# Side-chain changes in a minibinder against a Salinicoccus Hsp90 activator-like protein

A tyrosine stood out on one strand of the target site, offering a broad ring for packing and a hydroxyl for hydrogen bonding. The target was the Activator of Hsp90 ATPase-like protein from Salinicoccus, possibly just one domain of it, and the binder had 92 residues. All structures and binding outcomes here were computed, not measured.

Target: MNTEYSTNEYNAYQKLEIDINATTEDIFYFFGTTEGSKKWFPELTFEDEPRPEKLFFEKGDGTHDHLYILDYAEPRRLMFTWDPGDVSLEVHDIDEDNVRVTFEERMPLAFKGIVKDFTGWYFQIENLKHIAETGELKEMDEEAFQTLEKKVREKLGR

Starting binder: MSRGPERIKIYKFKDAYVVRNGDFHTFIIKNITEEQAKRLAEKFLELAEEEGAEIVSLAVFETEDGRIHMVLVVTDKELAKKVLELIEEELR

In silico complex, binder last:
Amino acid sequence: MNTEYSTNEYNAYQKLEIDINATTEDIFYFFGTTEGSKKWFPELTFEDEPRPEKLFFEKGDGTHDHLYILDYAEPRRLMFTWDPGDVSLEVHDIDEDNVRVTFEERMPLAFKGIVKDFTGWYFQIENLKHIAETGELKEMDEEAFQTLEKKVREKLGR
Amino acid sequence: MSRGPERIKIYKFKDAYVVRNGDFHTFIIKNITEEQAKRLAEKFLELAEEEGAEIVSLAVFETEDGRIHMVLVVTDKELAKKVLELIEEELR
Repeated sequence: MNTEYSTNEYNAYQKLEIDINATTEDIFYFFGTTEGSKKWFPELTFEDEPRPEKLFFEKGDGTHDHLYILDYAEPRRLMFTWDPGDVSLEVHDIDEDNVRVTFEERMPLAFKGIVKDFTGWYFQIENLKHIAETGELKEMDEEAFQTLEKKVREKLGR
Repeated sequence: MSRGPERIKIYKFKDAYVVRNGDFHTFIIKNITEEQAKRLAEKFLELAEEEGAEIVSLAVFETEDGRIHMVLVVTDKELAKKVLELIEEELR
């Protein structure tokens, strides 16, 4: 997976790029629909499919956060709010059976949770690749998480 | 249309949404022109300075089909009230 970390006066960015042995339609199924997202990101539910304007994020205490869709361009792009920032995924064909997925996350510099949030999304995008290619998920490795978190912190100067 | 349990307050005015989640006030302003986005951004920054409050996040997005949206996040309650009034005036 290719990674790029940057900041400007107001925001921090994580950009991820990964090649996946799958079709564009398969990737958008996993990322842009309730049925598909439940297989790798069980907290998410899309409202008003097939033309959703909002997602619900289920928290462990039985409550939900609302995530607002900023762009829903099947089968190429999904963008939604991820308080206090946003995330986007774009799907580009390499060939018939291979795609390049680009993921971008933006967080305001004032948000104290940037490093953990960027680290969490890195592993979520790895799982998107794994579920799409193998039908299985990888368990979260605490040491791998802490190692990446330290790297992300160093790259962002936090 | 199904709604799950809600712990936040949502207010809608035309194509704008205001979502309160704890101290975060998120304003999502959809389907505006580039001129409206520039005007609002300038006014939001001026208003925050006048109130002595910070804007947590201010961003403008363009969809693939060319629509423009704006997202503003603030935590100061007085700033949030004035921001709402400004948005309502702009979208009148």

Each trial changed the parent sequence, meaning the best design up to that point. Residues belong to the binder unless marked as the target's.

## I28S+A59W

Strand residue Ile28 packed against target Tyr68 and Thr81, while Ala59 grazed target Arg106. The variant was predicted to bind less strongly than the parent sequence. It had no reliable pose. Tryptophan may have crowded the interface, but the changes were not separated.

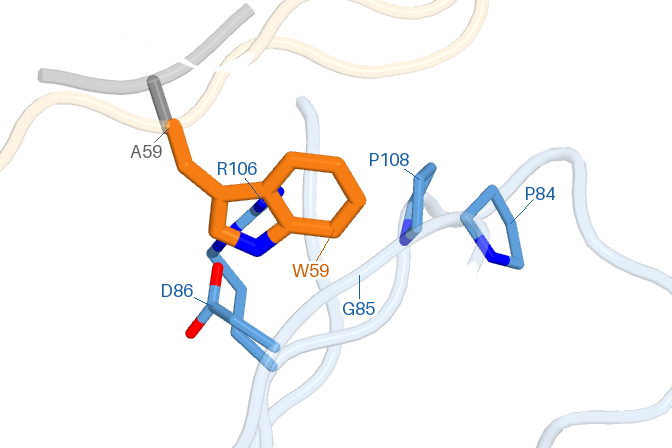
A59W near target Asp86, Arg106 and Pro108, with the old side chain gray, the new one orange and target residues blue. Dashes in these pictures mark polar contacts in a single prediction; the text counts only contacts that most of the models share.

## E6Q

Glu6 sat in a loop without a lasting target contact. After E6Q, modelled affinity was about level with the parent sequence. The neutral glutamine only brushed target Lys59, suggesting that the charge mattered little.

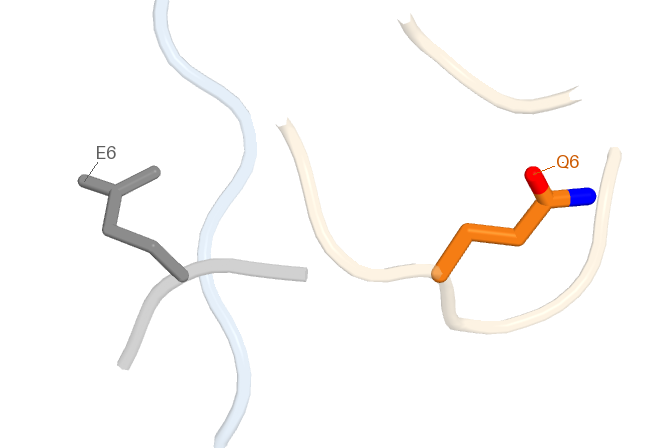
E6Q, with no target residue close enough to draw.

## S57A+F61W

On the fourth strand, Ser57 hydrogen-bonded to target Arg106 and packed against target Pro108. Phe61 lay against target Leu70, Met79 and Asp86. Predicted engagement with the target faded. The variant could not be placed with confidence, and either the missing hydroxyl or the larger ring could have been responsible.

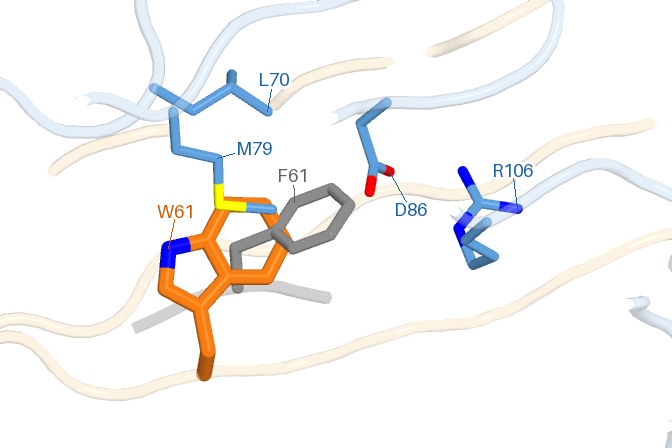
F61W beside target Leu70, Met79, Asp86 and Arg106.

## E6S

Serine replaced Glu6, which had no steady partner. The affinity prediction showed no real departure from the parent sequence. Ser6 hydrogen-bonded to target Lys59, but such bonds on a loop probably gain little over bonds to water.

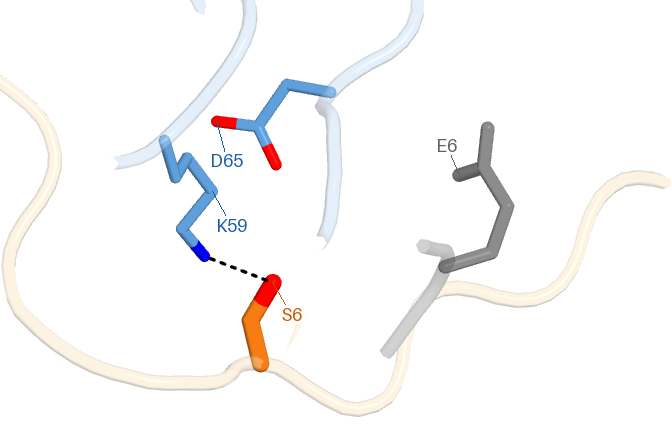
E6S near target Lys59 and Asp65.

## R7Y

Arg7, on the first strand, had no consistent hold on the target. With R7Y, the binder was expected to bind about as tightly. Tyrosine found no partner either, and new packing of Phe24 on target Ala110 brought no evident benefit.

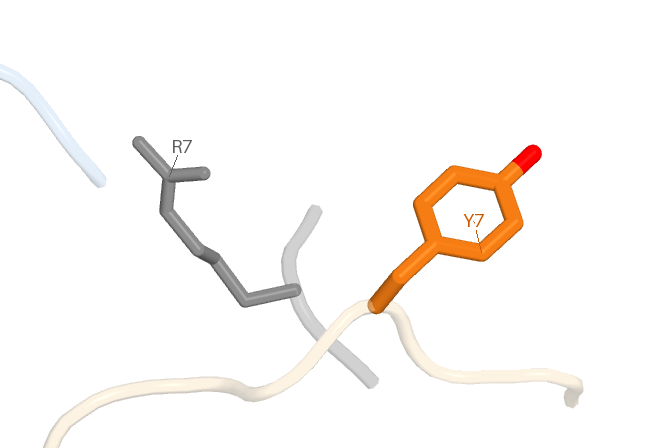
R7Y, with no target residue within drawing range.

## E6R

This change reversed the charge of the unengaged Glu6. Computed binding was about as strong as for the parent sequence. Arg6 skimmed target Asp65 and Asp83 without forming a salt bridge, and Phe24 again reached target Ala110. Position 6 seemed indifferent to charge.

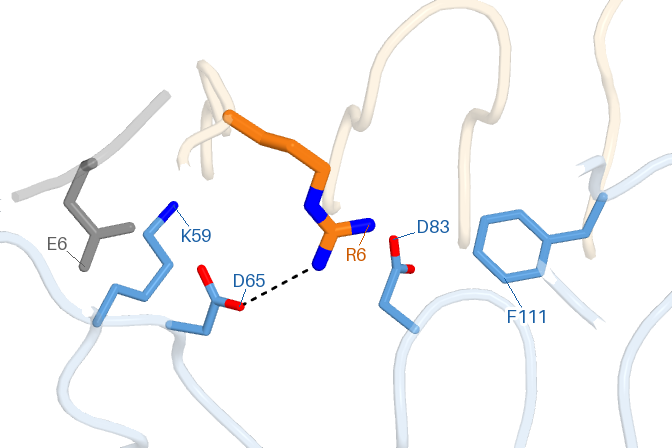
E6R near target Lys59, Asp65, Asp83 and Phe111.

## V19I

Val19, on the second strand, rested against target Tyr68. Predicted affinity after V19I roughly matched the parent sequence. Isoleucine kept that contact, and Phe24 picked up target Ala110. Either branched hydrophobic side chain apparently suited the ring.

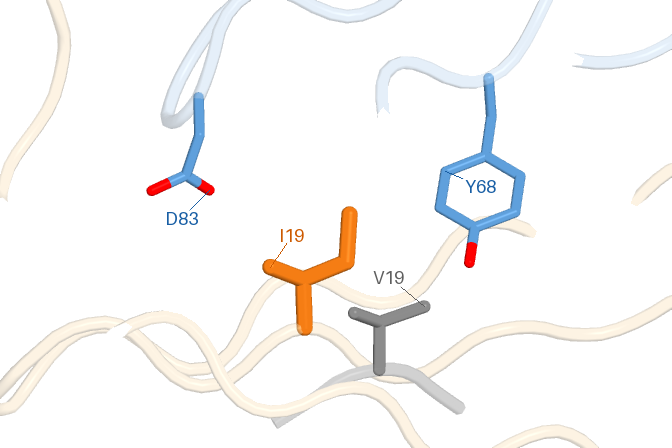
V19I beside target Tyr68 and Asp83.

## M1F+E6L

Neither Met1 nor Glu6, both in the N-terminal loop, touched the target consistently. Modelled engagement stayed about steady. Phe1 packed against target Trp82, Gly120 and Trp121, while Leu6 grazed target Lys59. Tying down a flexible end may have cost as much as the packing returned.

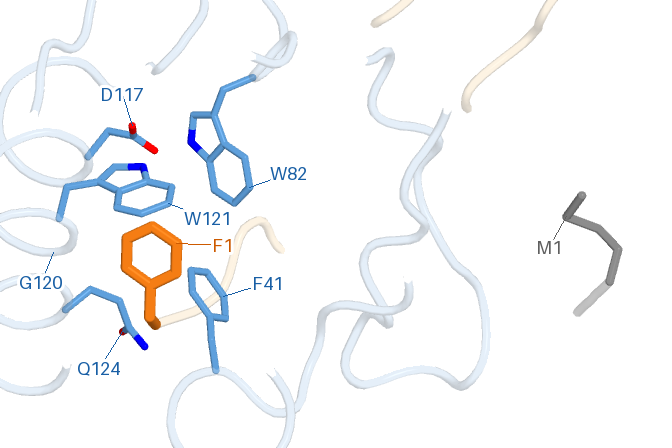
M1F near target Trp82, Gly120 and Trp121.

## N21D+F61M

Strand residue Asn21 lightly touched target Asp83, and Phe61 covered target Leu70, Met79 and Asp86. Predicted affinity was essentially unchanged.

Asp21 made no steady contact, while Met61 kept target Leu70 and Met79, as a flexible hydrophobic substitute might. Ala59 gained packing on target Arg106, and the Glu62 backbone bonded to target Arg77. Thr26, Val56 and Val71 lost contacts, so gains and losses may have cancelled.

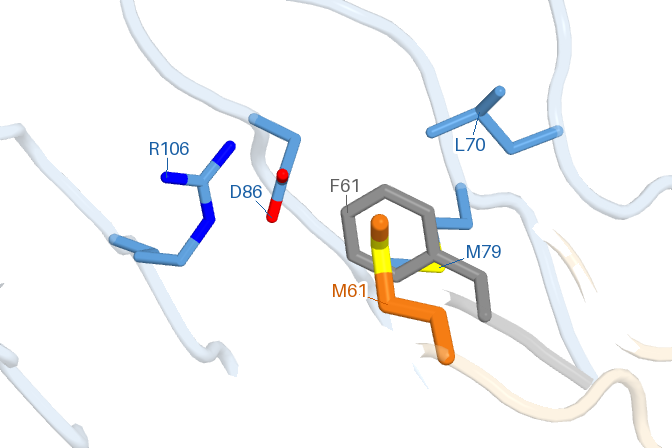
F61M among target Leu70, Met79, Asp86 and Arg106.

## S57D+V73F

Ser57 met target Arg106 and Pro108, and Val73, on the fifth strand, just reached target Pro84. This variant was expected to bind less tightly. No dependable pose emerged. Aspartate can pair with arginine, but the space near these prolines may have been too tight for one or both replacements.

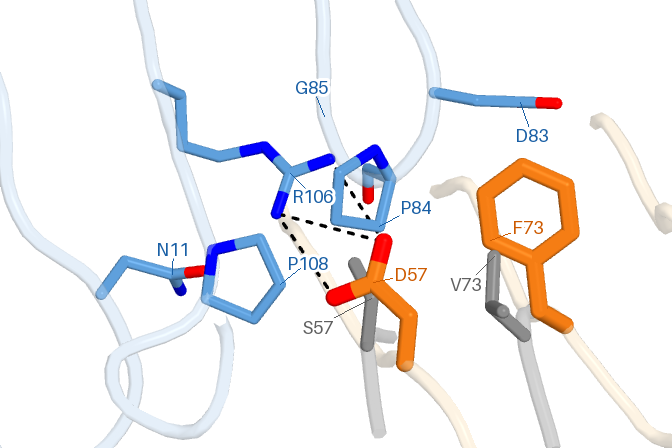
S57D+V73F near target Asn11, Pro84, Arg106 and Pro108.

## S57I+V73I

Isoleucine replaced both Ser57, the hydrogen-bond partner of target Arg106, and Val73, at the edge of target Pro84. Binding was computed to be weaker than for the parent sequence, and the pose was uncertain. Every Ser57 replacement had removed its hydroxyl, a plausible common cause, although each came with another change.

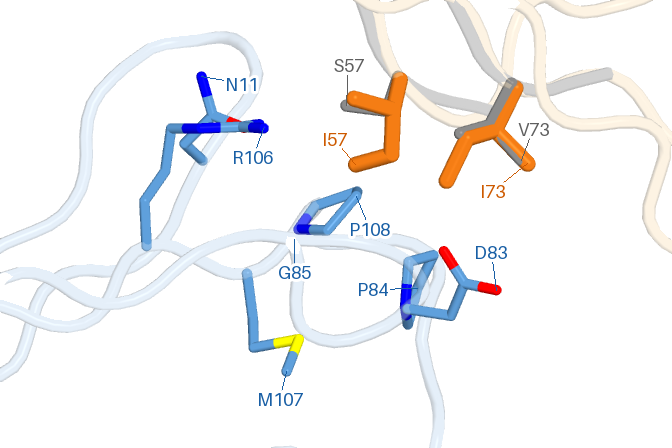
S57I+V73I near target Asn11, Pro84, Arg106 and Pro108.

## G4R+N21Q

Loop residue Gly4 had no stable contact, and Asn21 brushed target Asp83. Modelled affinity remained close to the parent sequence. Arg4 formed a salt bridge with target Asp65 and hydrogen bonds involving target Lys59 and Asp83. Gln21 grazed both aspartates, while Thr26 lost its bond to target Asp83. The new polar contacts may merely have offset that loss.

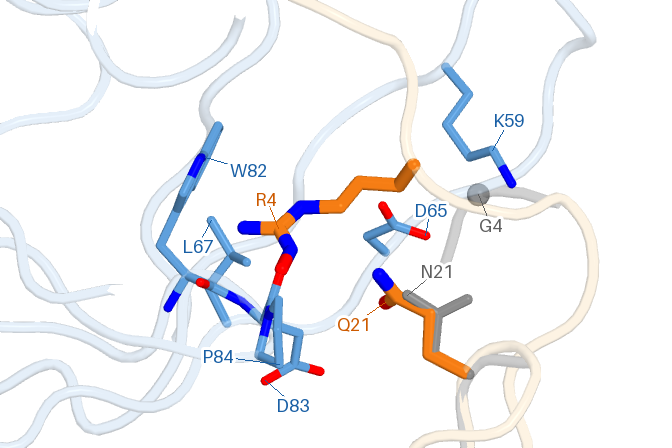
G4R+N21Q near target Lys59, Asp65 and Asp83.

## T63H

Thr63, on the fourth strand, packed against target Asp71. With histidine there, predicted engagement weakened. No trustworthy pose was found, perhaps because the ring did not fit a space suited to compact threonine.

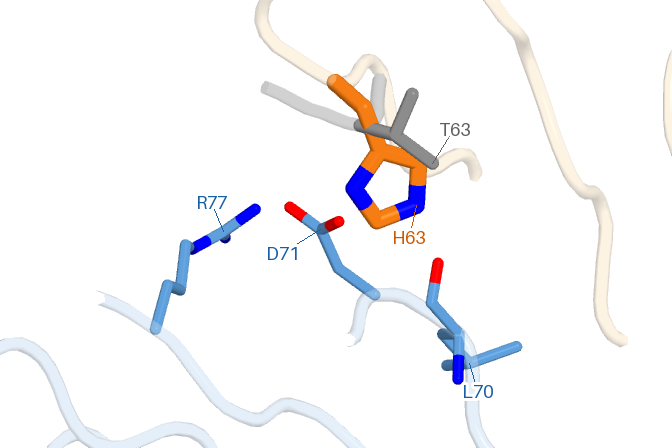
T63H near target Leu70, Asp71 and Arg77.

## K9E+N21Y

Lys9, on the first strand, had no steady partner, and Asn21 only skimmed target Asp83. Predicted affinity improved over the parent sequence, and both changes were carried forward.

Glu9 packed against target Tyr68 and hydrogen-bonded to it. Tyr21 spread over target Asp83, Pro84 and Phe111, and Arg7 gained a salt bridge to target Asp65. Ile10 left target His66, and Thr26 lost its bond to target Asp83. An acid near target Lys54 and a ring against proline both made chemical sense, but neither change was tested alone.

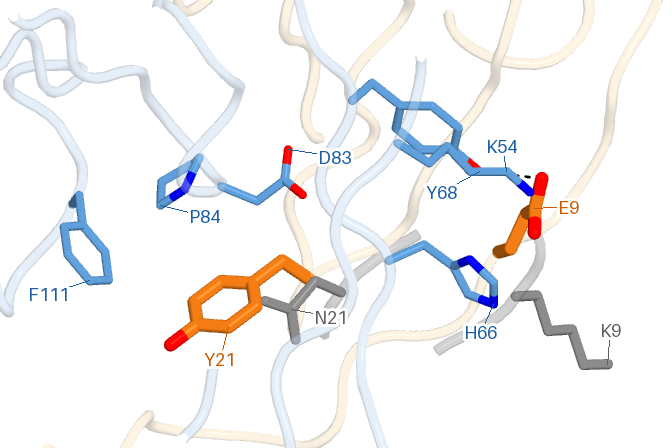
K9E+N21Y near target Lys54, Tyr68, Asp83, Pro84 and Phe111.

## I28G

Ile28 still lay against target Tyr68 and Thr81. With I28G, the binder was expected to bind more tightly, and this variant became the parent sequence.

Gly28 made no steady contact, but Tyr17 now packed on target Leu70 and Arg7 on target His66. Removing the side chain may have let neighbouring groups settle closer. That came despite lost salt bridges from Arg7 and Lys30, and Lys12 approaching the like-charged target Lys54. In hindsight, Trp59 looked the likelier problem in the first trial, though the background and the replacement at 28 differed.

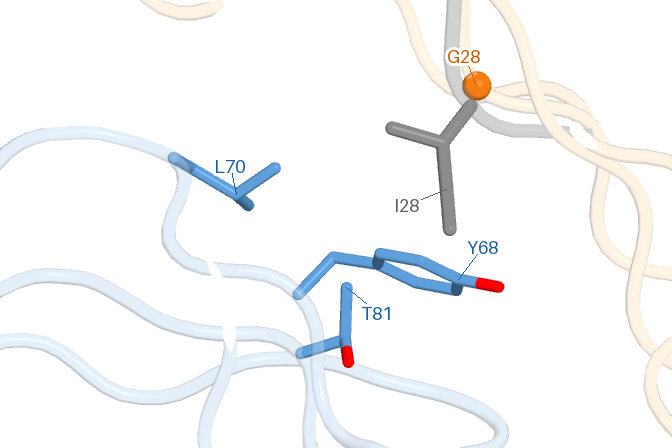
I28G beside target Tyr68, Leu70 and Thr81.

## V19L+F24W

Val19 now touched target Tyr68 and Asp83, while strand residue Phe24 packed on target Pro84, Ala110 and Phe111. The variant was predicted to bind far less strongly than the parent sequence.

Leu19 kept only the tyrosine. Trp24 kept the old partners and added target Pro108, and Ile55 reached target Tyr10. These contacts did not explain so large a drop, though the added bulk may have strained the fit.

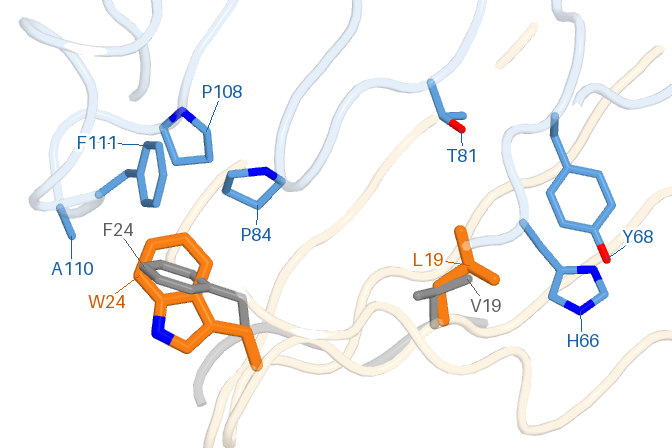
V19L+F24W near target Tyr68, Pro84, Pro108, Ala110 and Phe111.

## T63K

Lysine replaced Thr63, which still packed against target Asp71. Modelled affinity fell sharply relative to the parent sequence. Lys63 touched the aspartate without forming a salt bridge, and the Glu62 backbone lost its bond to target Arg77. Together with the histidine result, this suggested that larger side chains disturbed the strand here.

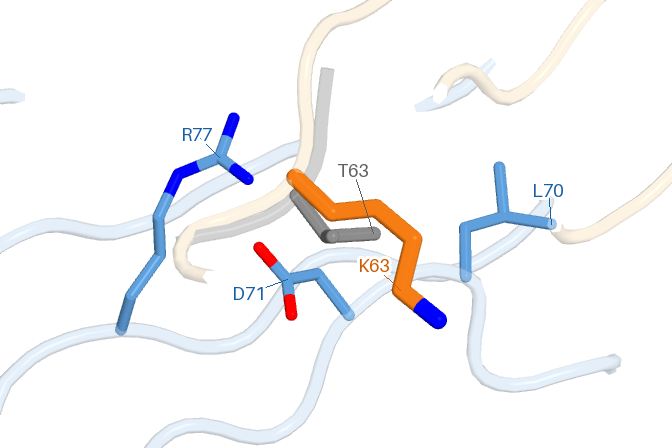
T63K near target Leu70, Asp71 and Arg77.

## V56T+E64S

Val56 lightly touched target Tyr10, Pro108 and Ala110. Loop residue Glu64 bonded through its backbone to target Asp71, packed on target Ala73 and Arg77, and sat near the like-charged target Glu90. Predicted engagement strengthened, and both changes were kept.

Thr56 made the same light contacts as valine. Ser64 retained the backbone bond and added a side-chain bond to target Asp71. Ile55 gained target Tyr10, while Tyr21 lost target Phe111. Swapping a repelled acid for a hydrogen-bond donor seemed the likelier cause, but it was not isolated.

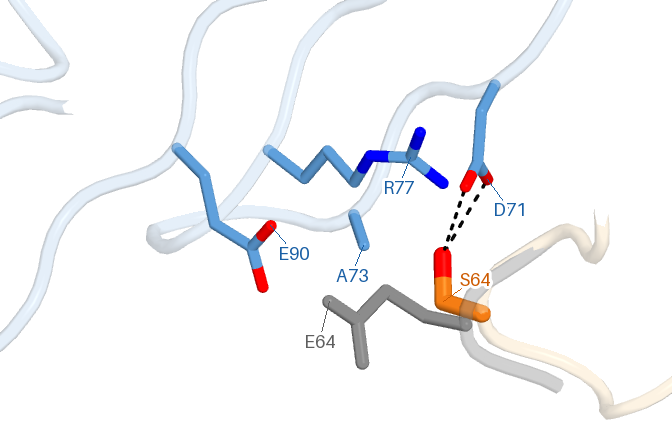
E64S near target Asp71, Ala73, Arg77 and Glu90.

## The resulting design

The best design overall carried K9E+N21Y+I28G+V56T+E64S. It was predicted to bind far better than the starting binder, with a confidently modelled interface.

Final binder: MSRGPERIEIYKFKDAYVVRYGDFHTFGIKNITEEQAKRLAEKFLELAEEEGAEITSLAVFETSDGRIHMVLVVTDKELAKKVLELIEEELR

In this model, Glu9 also formed a salt bridge with target Lys54, and Arg7 formed one with target Asp83. The unchanged Met1 lay on target Trp82, Gly120 and Trp121, so reaching that patch did not require phenylalanine.

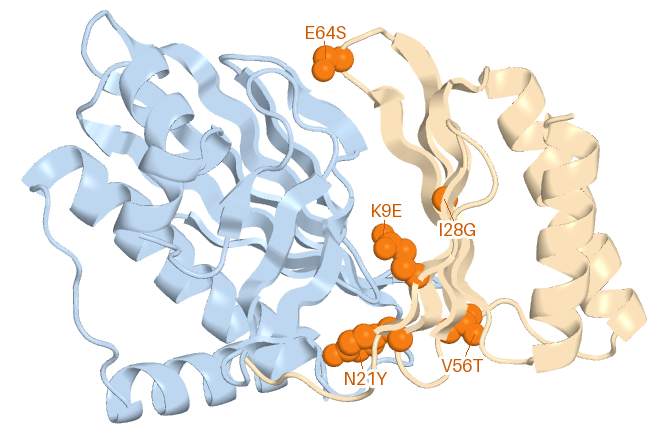
The whole complex, with the target pale blue, the binder pale orange and side chains that differ from the start as orange spheres.

## What the target wanted from a binder

The predictions favored surrounding target Tyr68 with an acid at binder position 9, tyrosine at 17 and valine or isoleucine at 19, with glycine leaving room at 28. Around target Pro84, they favored Tyr21 and Phe24. Support for Glu9 and Tyr21 came only as a pair.

Along the fourth strand and the following loop, they favored compact hydroxyl-bearing residues: Ser57 bonding to target Asn11 and Arg106, and Thr63 and Ser64 against target Asp71. Position 61 suited phenylalanine over target Met79, with methionine tolerated in a paired change.

The clearest things to avoid were histidine or lysine at 63. Variants that replaced Ser57, or put tryptophan at 24, 59 or 61, also had weaker predicted binding, though each carried a second change. Extra contacts from the N-terminal loop brought no clear predicted gain.